The target is bacterial elongation factor G.

Target sequence: MINVVVKGMGELHLEIIVDRMRREFKVEANIGAPQVAYRETITKSAEIDYTHKKQSGGAGQFARIKLVFEPLETGQGFQFESKIVGGAVPKEYIPGVEKGLTAAKESGVVAGFPMIDFKATLIDGAYHDVDSSVMAFEIAAKTAYKEGIAKAAPRLLEPVMKVEVVTPEEYMGDIIGDINSRRGQISGMEPRGNAQVINASVPLSAMFGYVNTLRSMSQGRAQYTMIFSHYDQVPQAIADEIKSKAS

Starting binder: SKEELQQELIEILFYVAQFAKDRGEPNVRVIVELPKEEFADLEQLEEIVKFIKEEYGVNIELIFTQ

Here is the predicted structure of the unmutated complex.
Amino acid sequence: MINVVVKGMGELHLEIIVDRMRREFKVEANIGAPQVAYRETITKSAEIDYTHKKQSGGAGQFARIKLVFEPLETGQGFQFESKIVGGAVPKEYIPGVEKGLTAAKESGVVAGFPMIDFKATLIDGAYHDVDSSVMAFEIAAKTAYKEGIAKAAPRLLEPVMKVEVVTPEEYMGDIIGDINSRRGQISGMEPRGNAQVINASVPLSAMFGYVNTLRSMSQGRAQYTMIFSHYDQVPQAIADEIKSKAS
Amino acid sequence: SKEELQQELIEILFYVAQFAKDRGEPNVRVIVELPKEEFADLEQLEEIVKFIKEEYGVNIELIFTQ
């Protein structure tokens, strides 16, 4: 259990708190800026027809599944549906497919980050009276996921924050320029009394240290709030860098 | 202001989360020696704590001692 005490009125607290934690826990290295955990998603639909067939001595394993993977809107999470007709996959084995996919989605194919916002539909399959089992279908699903997702144009995602900045008008130009330099997107601006409100979407990774930058830029007369909004695609150059470090 | 104090606390929560994650400690208690009323939006703090649990795997318990 780690206990961290925060006191005072918030002036230059972060550096003092970080330094205290470093000394209390005897960490010699700098406590760096927080690292952002990425996610993965797919951007195209893809179909995979996969057969798991393994013979080990006298025992066999058999499961054939046909899955359709398709992207969902942001925030929908993982969905699984079966459209099996005519007993092509017995009802007792279908939970194995879902279990395999539920486990496999925790590691994407681009850089190994959890896969989100996609649907898997089991549309067809085959079984063997002796060699099929719930486990065989689970194994088939895990392999079919890896191969099928790779065909669905998978992409890295990063968390994006909804940011609202309230500022006197005289600082708007500098604030907007700084937001843009952080890969931010301005979504709106509106007056509020004698101030202006800037609404933006900004990657979380670019928001660390923003309190100090905004205070300096606005002579302490601007303020902001931020909340998590959604995951969005990482620019390709950054994605390539992340992928190379993961391998 | 209340808004500045809020955002400074939020940033502190992310640094604490990263520190705890690096040490393999899933539980952190952040003791704030200021009244709740000094903070602009307690619901936002709860949302950030929830996001940190999902993103970093760290459970932060915020305690206001005044």
């Amino acid at each position: 259990m780690i206990n961290v005490v925060v006191k005072g009125m918030g002036e230059l607290h972060l550096e003092i708190i970080v330094d205290r934690m470093r000394r209390e826990f005897k960490v010699e290295a700098n406590i760096g800026a927080p690292q952002v955990a990425y996610r993965e998603t797919i951007t195209k639909s893809a179909e995979i027809d996969y057969t798991h067939k393994k013979q080990s001595g006298g025992a066999g394993q058999f499961a054939r599944i046909k899955l359709v993977f398709e992207p969902l809107e942001t925030g929908q999470g993982f969905q699984f549906e079966s459209k099996i007709v005519g007993g092509a996959v017995p009802k007792e084995y279908i939970p194995g497919v879902e279990k395999g996919l539920t486990a496999a989605k925790e590691s994407g194919v681009v850089a190994g980050f959890p896969m989100i916002d996609f649907k898997a539909t089991l549309i067809d399959g085959a079984y063997h009276d002796v060699d099929s089992s719930v486990m065989a279908f689970e194994i088939a699903a895990k392999t079919a996921y890896k191969e099928g997702i790779a065909k669905a144009a998978p992409r890295l995602l990063e968390p994006v924050m909804k940011v609202e900045v309230v500022t006197p008008e005289e600082y708007m130009g500098d604030i907007i320029g700084d937001i843009n330099s952080r890969r931010g997107q301005i979504s709106g601006m509106e007056p509020r009394g004698n101030a202006q409100v800037i609404n933006a979407s900004v990657p979380l990774s670019a928001m660390f240290g923003y309190v100090n930058t905004l205070r300096s830029m606005s002579q302490g007369r601007a303020q902001y709030t931020m909340i998590f909004s959604h995951y969005d695609q990482v620019p390709q150059a950054i994605a390539d860098e992340i992928k190379s470090k993961a391998s | 202001s209340k808004e500045e104090l809020q955002q400074e606390l939020i940033e502190i929560l992310f640094y604490v989360a990263q520190f705890a994650k690096d040490r393999g400690e899933p539980n952190v208690r952040v003791i704030v020696e200021l009244p709740k009323e000094e903070f602009a939006d307690l619901e936002q703090l709860e949302e950030i704590v929830k996001f940190i649990k999902e993103e970093y795997g760290v459970n932060i318990e915020l305690i206001f001692t005044q």

Every structure and binding outcome here comes from prediction, and nothing has been measured.

## Round 1

Q: What does Q18->L, in the binder's first helix, do to the starting design?

A: It ranks worse, so the start remains the baseline. Q18 rests against target P34 and Q35 and hydrogen-bonds to the latter's backbone. A leucine side chain cannot make that bond, a plausible cause, though the variant cannot be placed reliably.

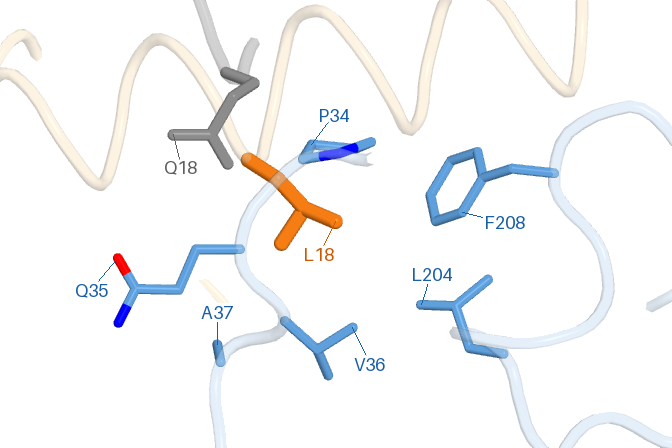
Q18->L, with the old side chain in gray, the new one in orange and target residues, including P34 and Q35, in blue. The close-ups each come from a single predicted structure, whose polar contacts are dashed; the discussion ignores those that don't recur across predictions.

## Round 2

Q: How does S1->A, at the binder's N-terminus, fare?

A: It ranks about the same and is not kept. Alanine gives up serine's hydrogen bond to target Q223, which suggests that the bond matters little or that small shifts elsewhere offset it.

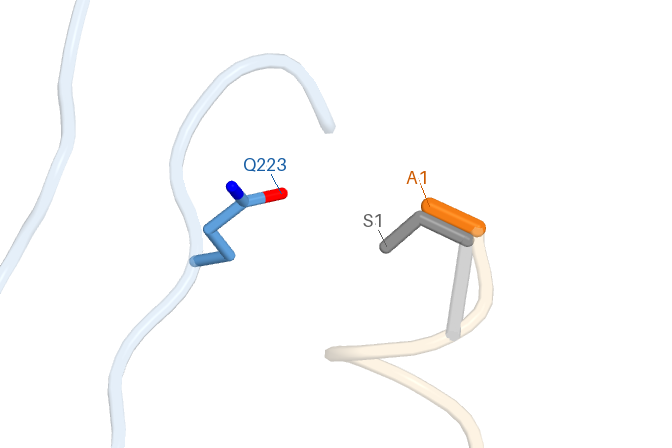
S1->A beside target Q223.

## Round 3

Q: What follows from F14->I in the first helix?

A: Predicted binding is weaker. F14 lies against the hydrophobic target residues L204 and F208. The shorter, branched isoleucine may not cover them as a flat ring does, but its own contacts are uncertain.

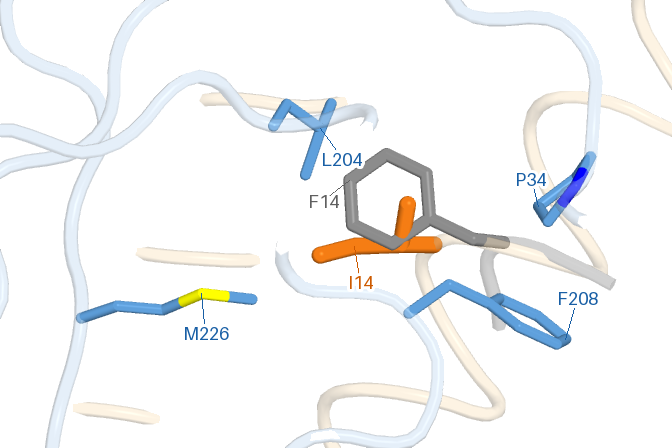
F14->I with target P34, L204, F208 and M226.

## Round 4

Q: How does the calculation treat F19->E, farther along that helix?

A: It is disfavored. F19 sits among target I2, M21, F25, V27 and I31. No dependable model of the variant complex emerges, but burying a charge in this nonpolar cluster is probably costly.

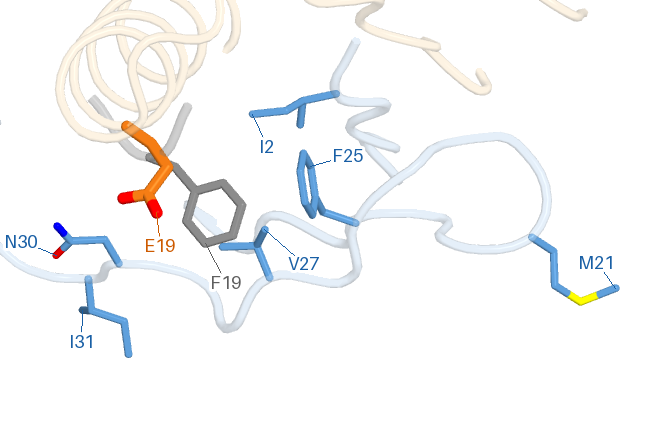
F19->E among target I2, M21, F25, V27 and I31.

## Round 5

Q: Back at binder position 14, what about F14->Y?

A: It ranks far worse. Tyrosine keeps the ring that meets target L204 and F208 and adds only a hydroxyl, which may lack room or a hydrogen-bond partner. The binding geometry is unresolved, yet together with isoleucine this points to a site selective for both shape and polarity.

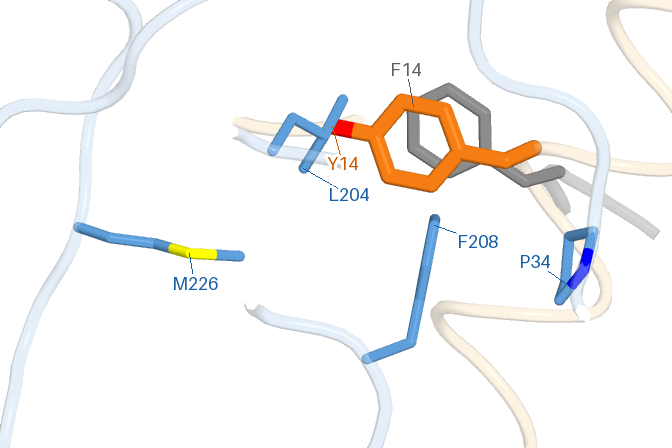
F14->Y near target L204 and F208.

## Round 6

Q: What is the effect of Y15->M, next along the helix?

A: The calculation disfavors it. Y15 spans target L14, V18, A33 and P34. A slender, flexible methionine may be a poor substitute for that broad ring, although the model is too uncertain to show how.

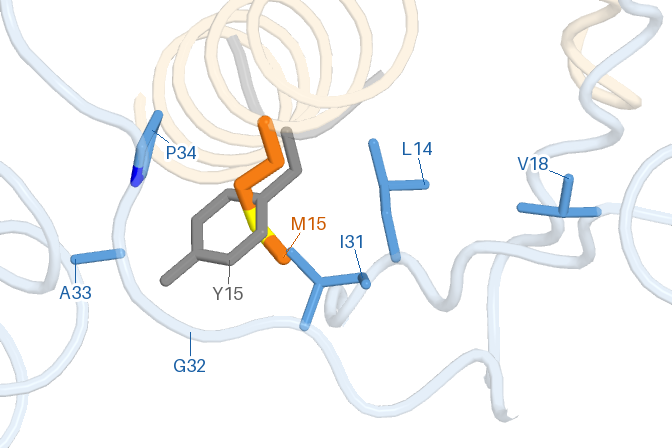
Y15->M with target L14, V18, A33 and P34.

## Round 7

Q: Where does E11->L, in the binder's first helix, rank?

A: Worse than the baseline. Binder E11 touches target L14 and F208 and hydrogen-bonds to the backbone of target G209. The variant has no trustworthy placement, but leucine's inability to form that bond may outweigh its match to the nonpolar neighbors.

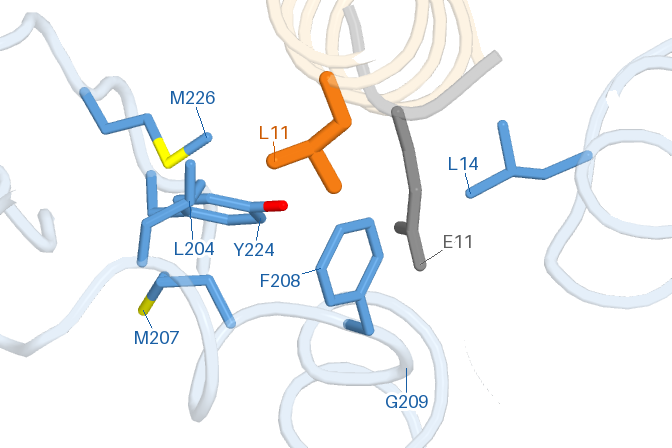
E11->L near target L14, F208 and G209.

## Round 8

Q: What happens with E33->Y, in the loop after the binder's strand?

A: Predicted binding weakens. E33 lies against target V5 and K7 and pairs backbone to backbone with target V6. Tyrosine removes a negative charge near that lysine and adds bulk that might disturb the pairing; its actual contacts cannot be assigned.

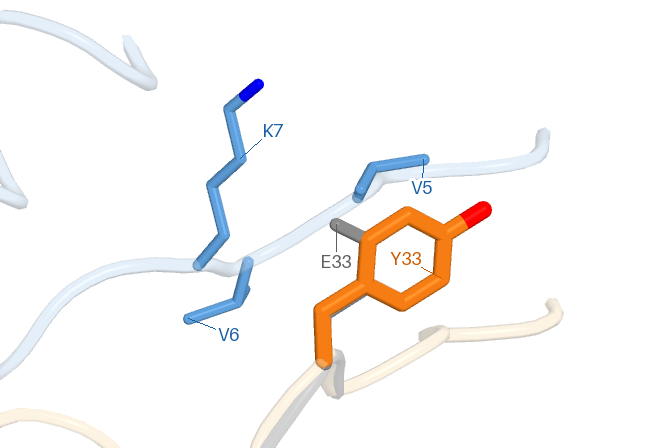
E33->Y, with the variant laid onto the earlier design's pose, beside target V5, V6 and K7.

## Round 9

Q: How does E4->L, early in the first helix, fare?

A: It ranks better and becomes the baseline. E4 only grazes target R215, G220 and A222, whereas leucine settles against target Q223 and Y224. A nonpolar side chain seems to make fuller use of this surface, even though binder L34 loses contact with target G8.

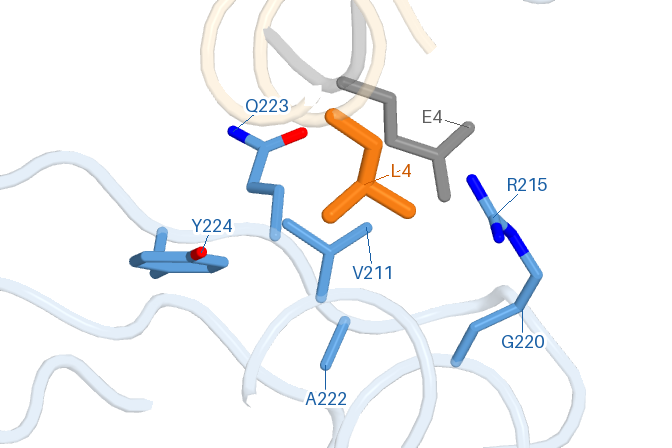
E4->L with target R215, Q223 and Y224.

## Round 10

Q: With binder L4 in place, what does E11->M do?

A: Predicted binding is far weaker. Methionine is unbranched like glutamate, but like leucine it is ill suited to replace the hydrogen bond to target G209. Neither variant gives a reliable complex, so the need for a polar group here remains an inference.

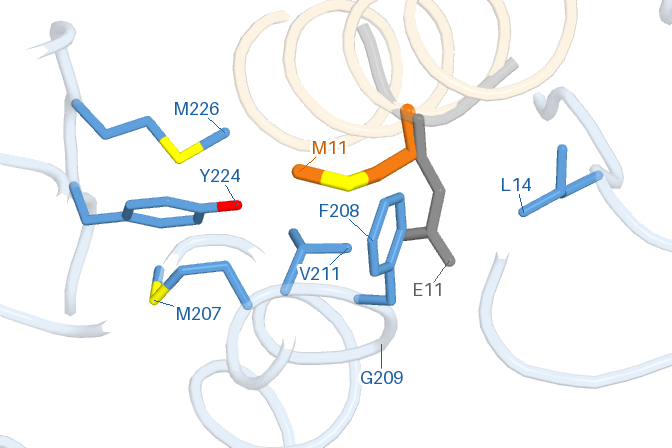
E11->M near target L14, F208 and G209.

## Round 11

Q: What comes of Q7->E in the first helix?

A: It is disfavored. Q7 contacts target Y224 and T225, while glutamate meets target V211, Q223 and Y224 and bonds to the Y224 backbone. However, binder L4 parts from target Y224, and binder E8 from target V211. Those losses, or another charge on an already acidic helix, may outweigh the new bond.

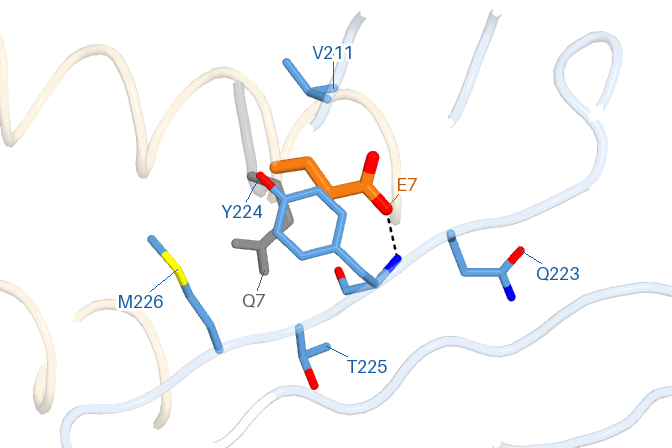
Q7->E with target V211, Q223, Y224 and T225.

## Round 12

Q: How does E55->I, in the second helix, compare?

A: The ranking is essentially unchanged, and the baseline stays. E55 touches target A37, forms a salt bridge with target R39 and hydrogen-bonds to target Y231. Isoleucine hardly reaches them, so these attractive-looking interactions appear to bring little net benefit.

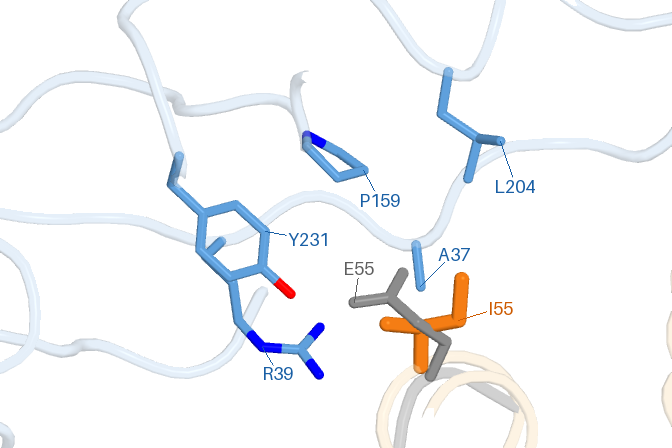
E55->I near target A37, R39 and Y231.

## Round 13

Q: What does the calculation make of E8->Q in the first helix?

A: It favors the change, which joins L4 in the baseline. Binder E8 has a salt bridge with target R215 but also sits close to the negative charge of target E11. Glutamine gives up the bridge and contact with target V211, hydrogen-bonds to target E11, and keeps the bond to the target L12 backbone. Relieving the repulsion is apparently worth more than the bridge.

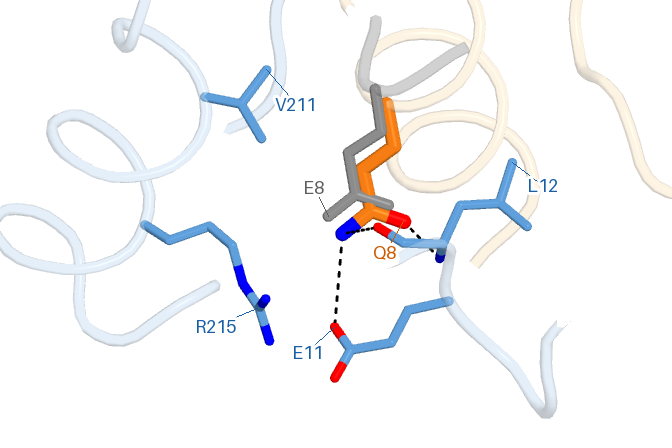
E8->Q with target E11, L12, V211 and R215.

## Round 14

Q: Where does Q44->E, in the second helix, rank?

A: It ranks worse. Both residues hydrogen-bond to the backbone of target M226, but glutamate loses contact with target I227. Binder F19 also slips away from target I2 and I31, so the cost may be spread across the interface.

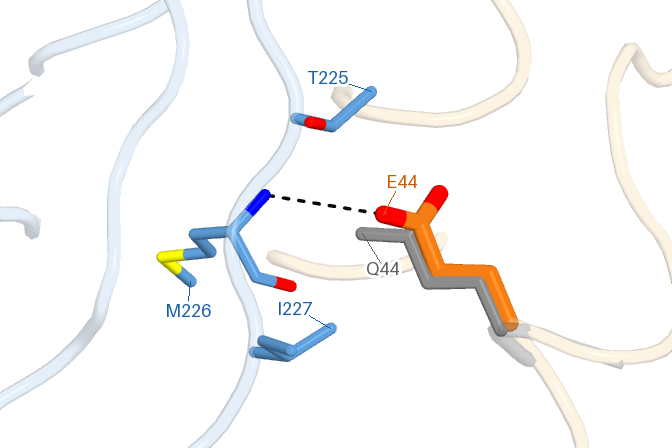
Q44->E beside target T225, M226 and I227.

## Round 15

Q: What is the effect of E3->S, near the start of the first helix?

A: Predicted binding is about the same, and the change is not carried forward. Serine retains the contact with target Q223 and adds a hydrogen bond to the backbone of target Y224. An extra bond in a model need not improve the ranking.

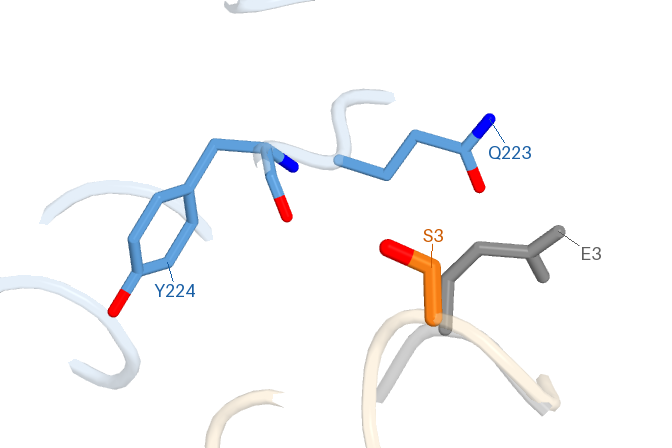
E3->S beside target Q223 and Y224.

## Round 16

Q: How does L9->V, in the first helix, fare?

A: It is strongly disfavored. L9 leans on target L12, which the shorter valine scarcely reaches. Binder L5 also loses target G10 and E11, and binder Q8 no longer lies against target E11. A looser fit along this target loop may be responsible, as may valine's lower helix propensity.

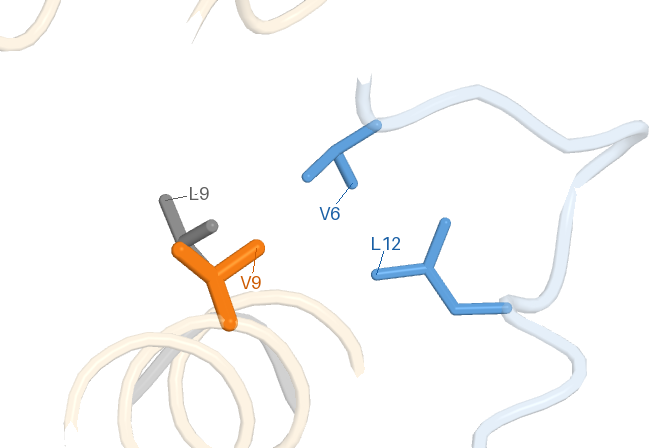
L9->V with target V6 and L12.

## Round 17

Q: And I10->V, at the neighboring binder position?

A: Predicted binding is stronger, and V10 enters the baseline. Either side chain only brushes target M226, so the contacts do not explain the gain. Binder L9 even loses its contact with target L12, which suggests that this loss alone does not account for the previous round.

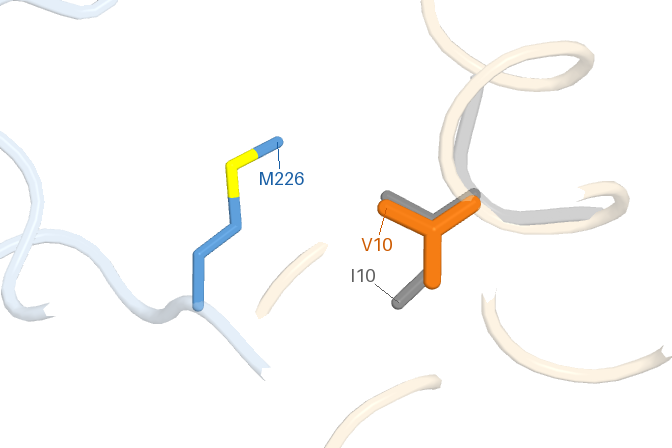
I10->V beside target M226.

## Round 18

Q: What happens with V32->W in the binder's strand?

A: It ranks far worse. Tryptophan makes fuller contact with target V6 than valine does, but binder I12 loses target L12, and binder L5 and Q8 no longer rest against target E11. The large ring may push the first helix off this target loop.

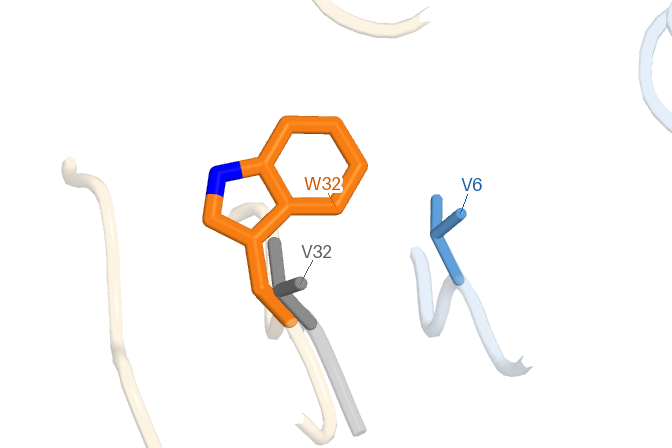
V32->W beside target V6.

## The resulting design

The best design carries E4->L/E8->Q/I10->V. It ranks far better than the start, and its interface is predicted with confidence.

Final binder: SKELLQQQLVEILFYVAQFAKDRGEPNVRVIVELPKEEFADLEQLEEIVKFIKEEYGVNIELIFTQ

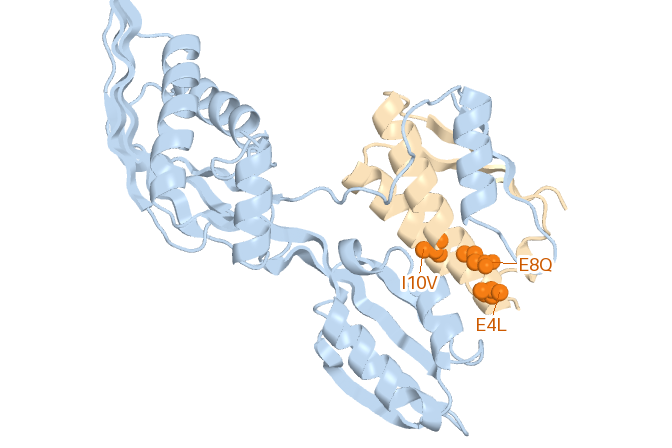
The final complex, with the target in pale blue, the binder in pale orange and the side chains that differ from the start as orange spheres.

## What this target wants from a binder

The predictions favor a first helix that presents aromatic rings to the target's hydrophobic surface: F14 against target L204 and F208, Y15 against target L14, V18 and P34, and F19 in the cluster around target M21 and F25. Alongside it, binder N27, R29, I31 and E33 pair with the backbone of target I2, V4 and V6.

They also favor polar side chains where target backbone is within reach: binder E11 at target G209, binder Q18 at target Q35, and binder Q44 at target M226. Near target E11 and L12, the preferred binder residues are leucine at 4 and 9 and a neutral hydrogen-bonding glutamine at 8. Valine is favored at 10 for no evident reason, while positions 1, 3 and 55 tolerate the changes tried.

The calculation disfavors glutamate at binder positions 7, 8, 19 and 44, nonpolar replacements at 11 and 18, isoleucine or tyrosine at 14, methionine at 15, valine at 9, and bulky rings at 32 and 33.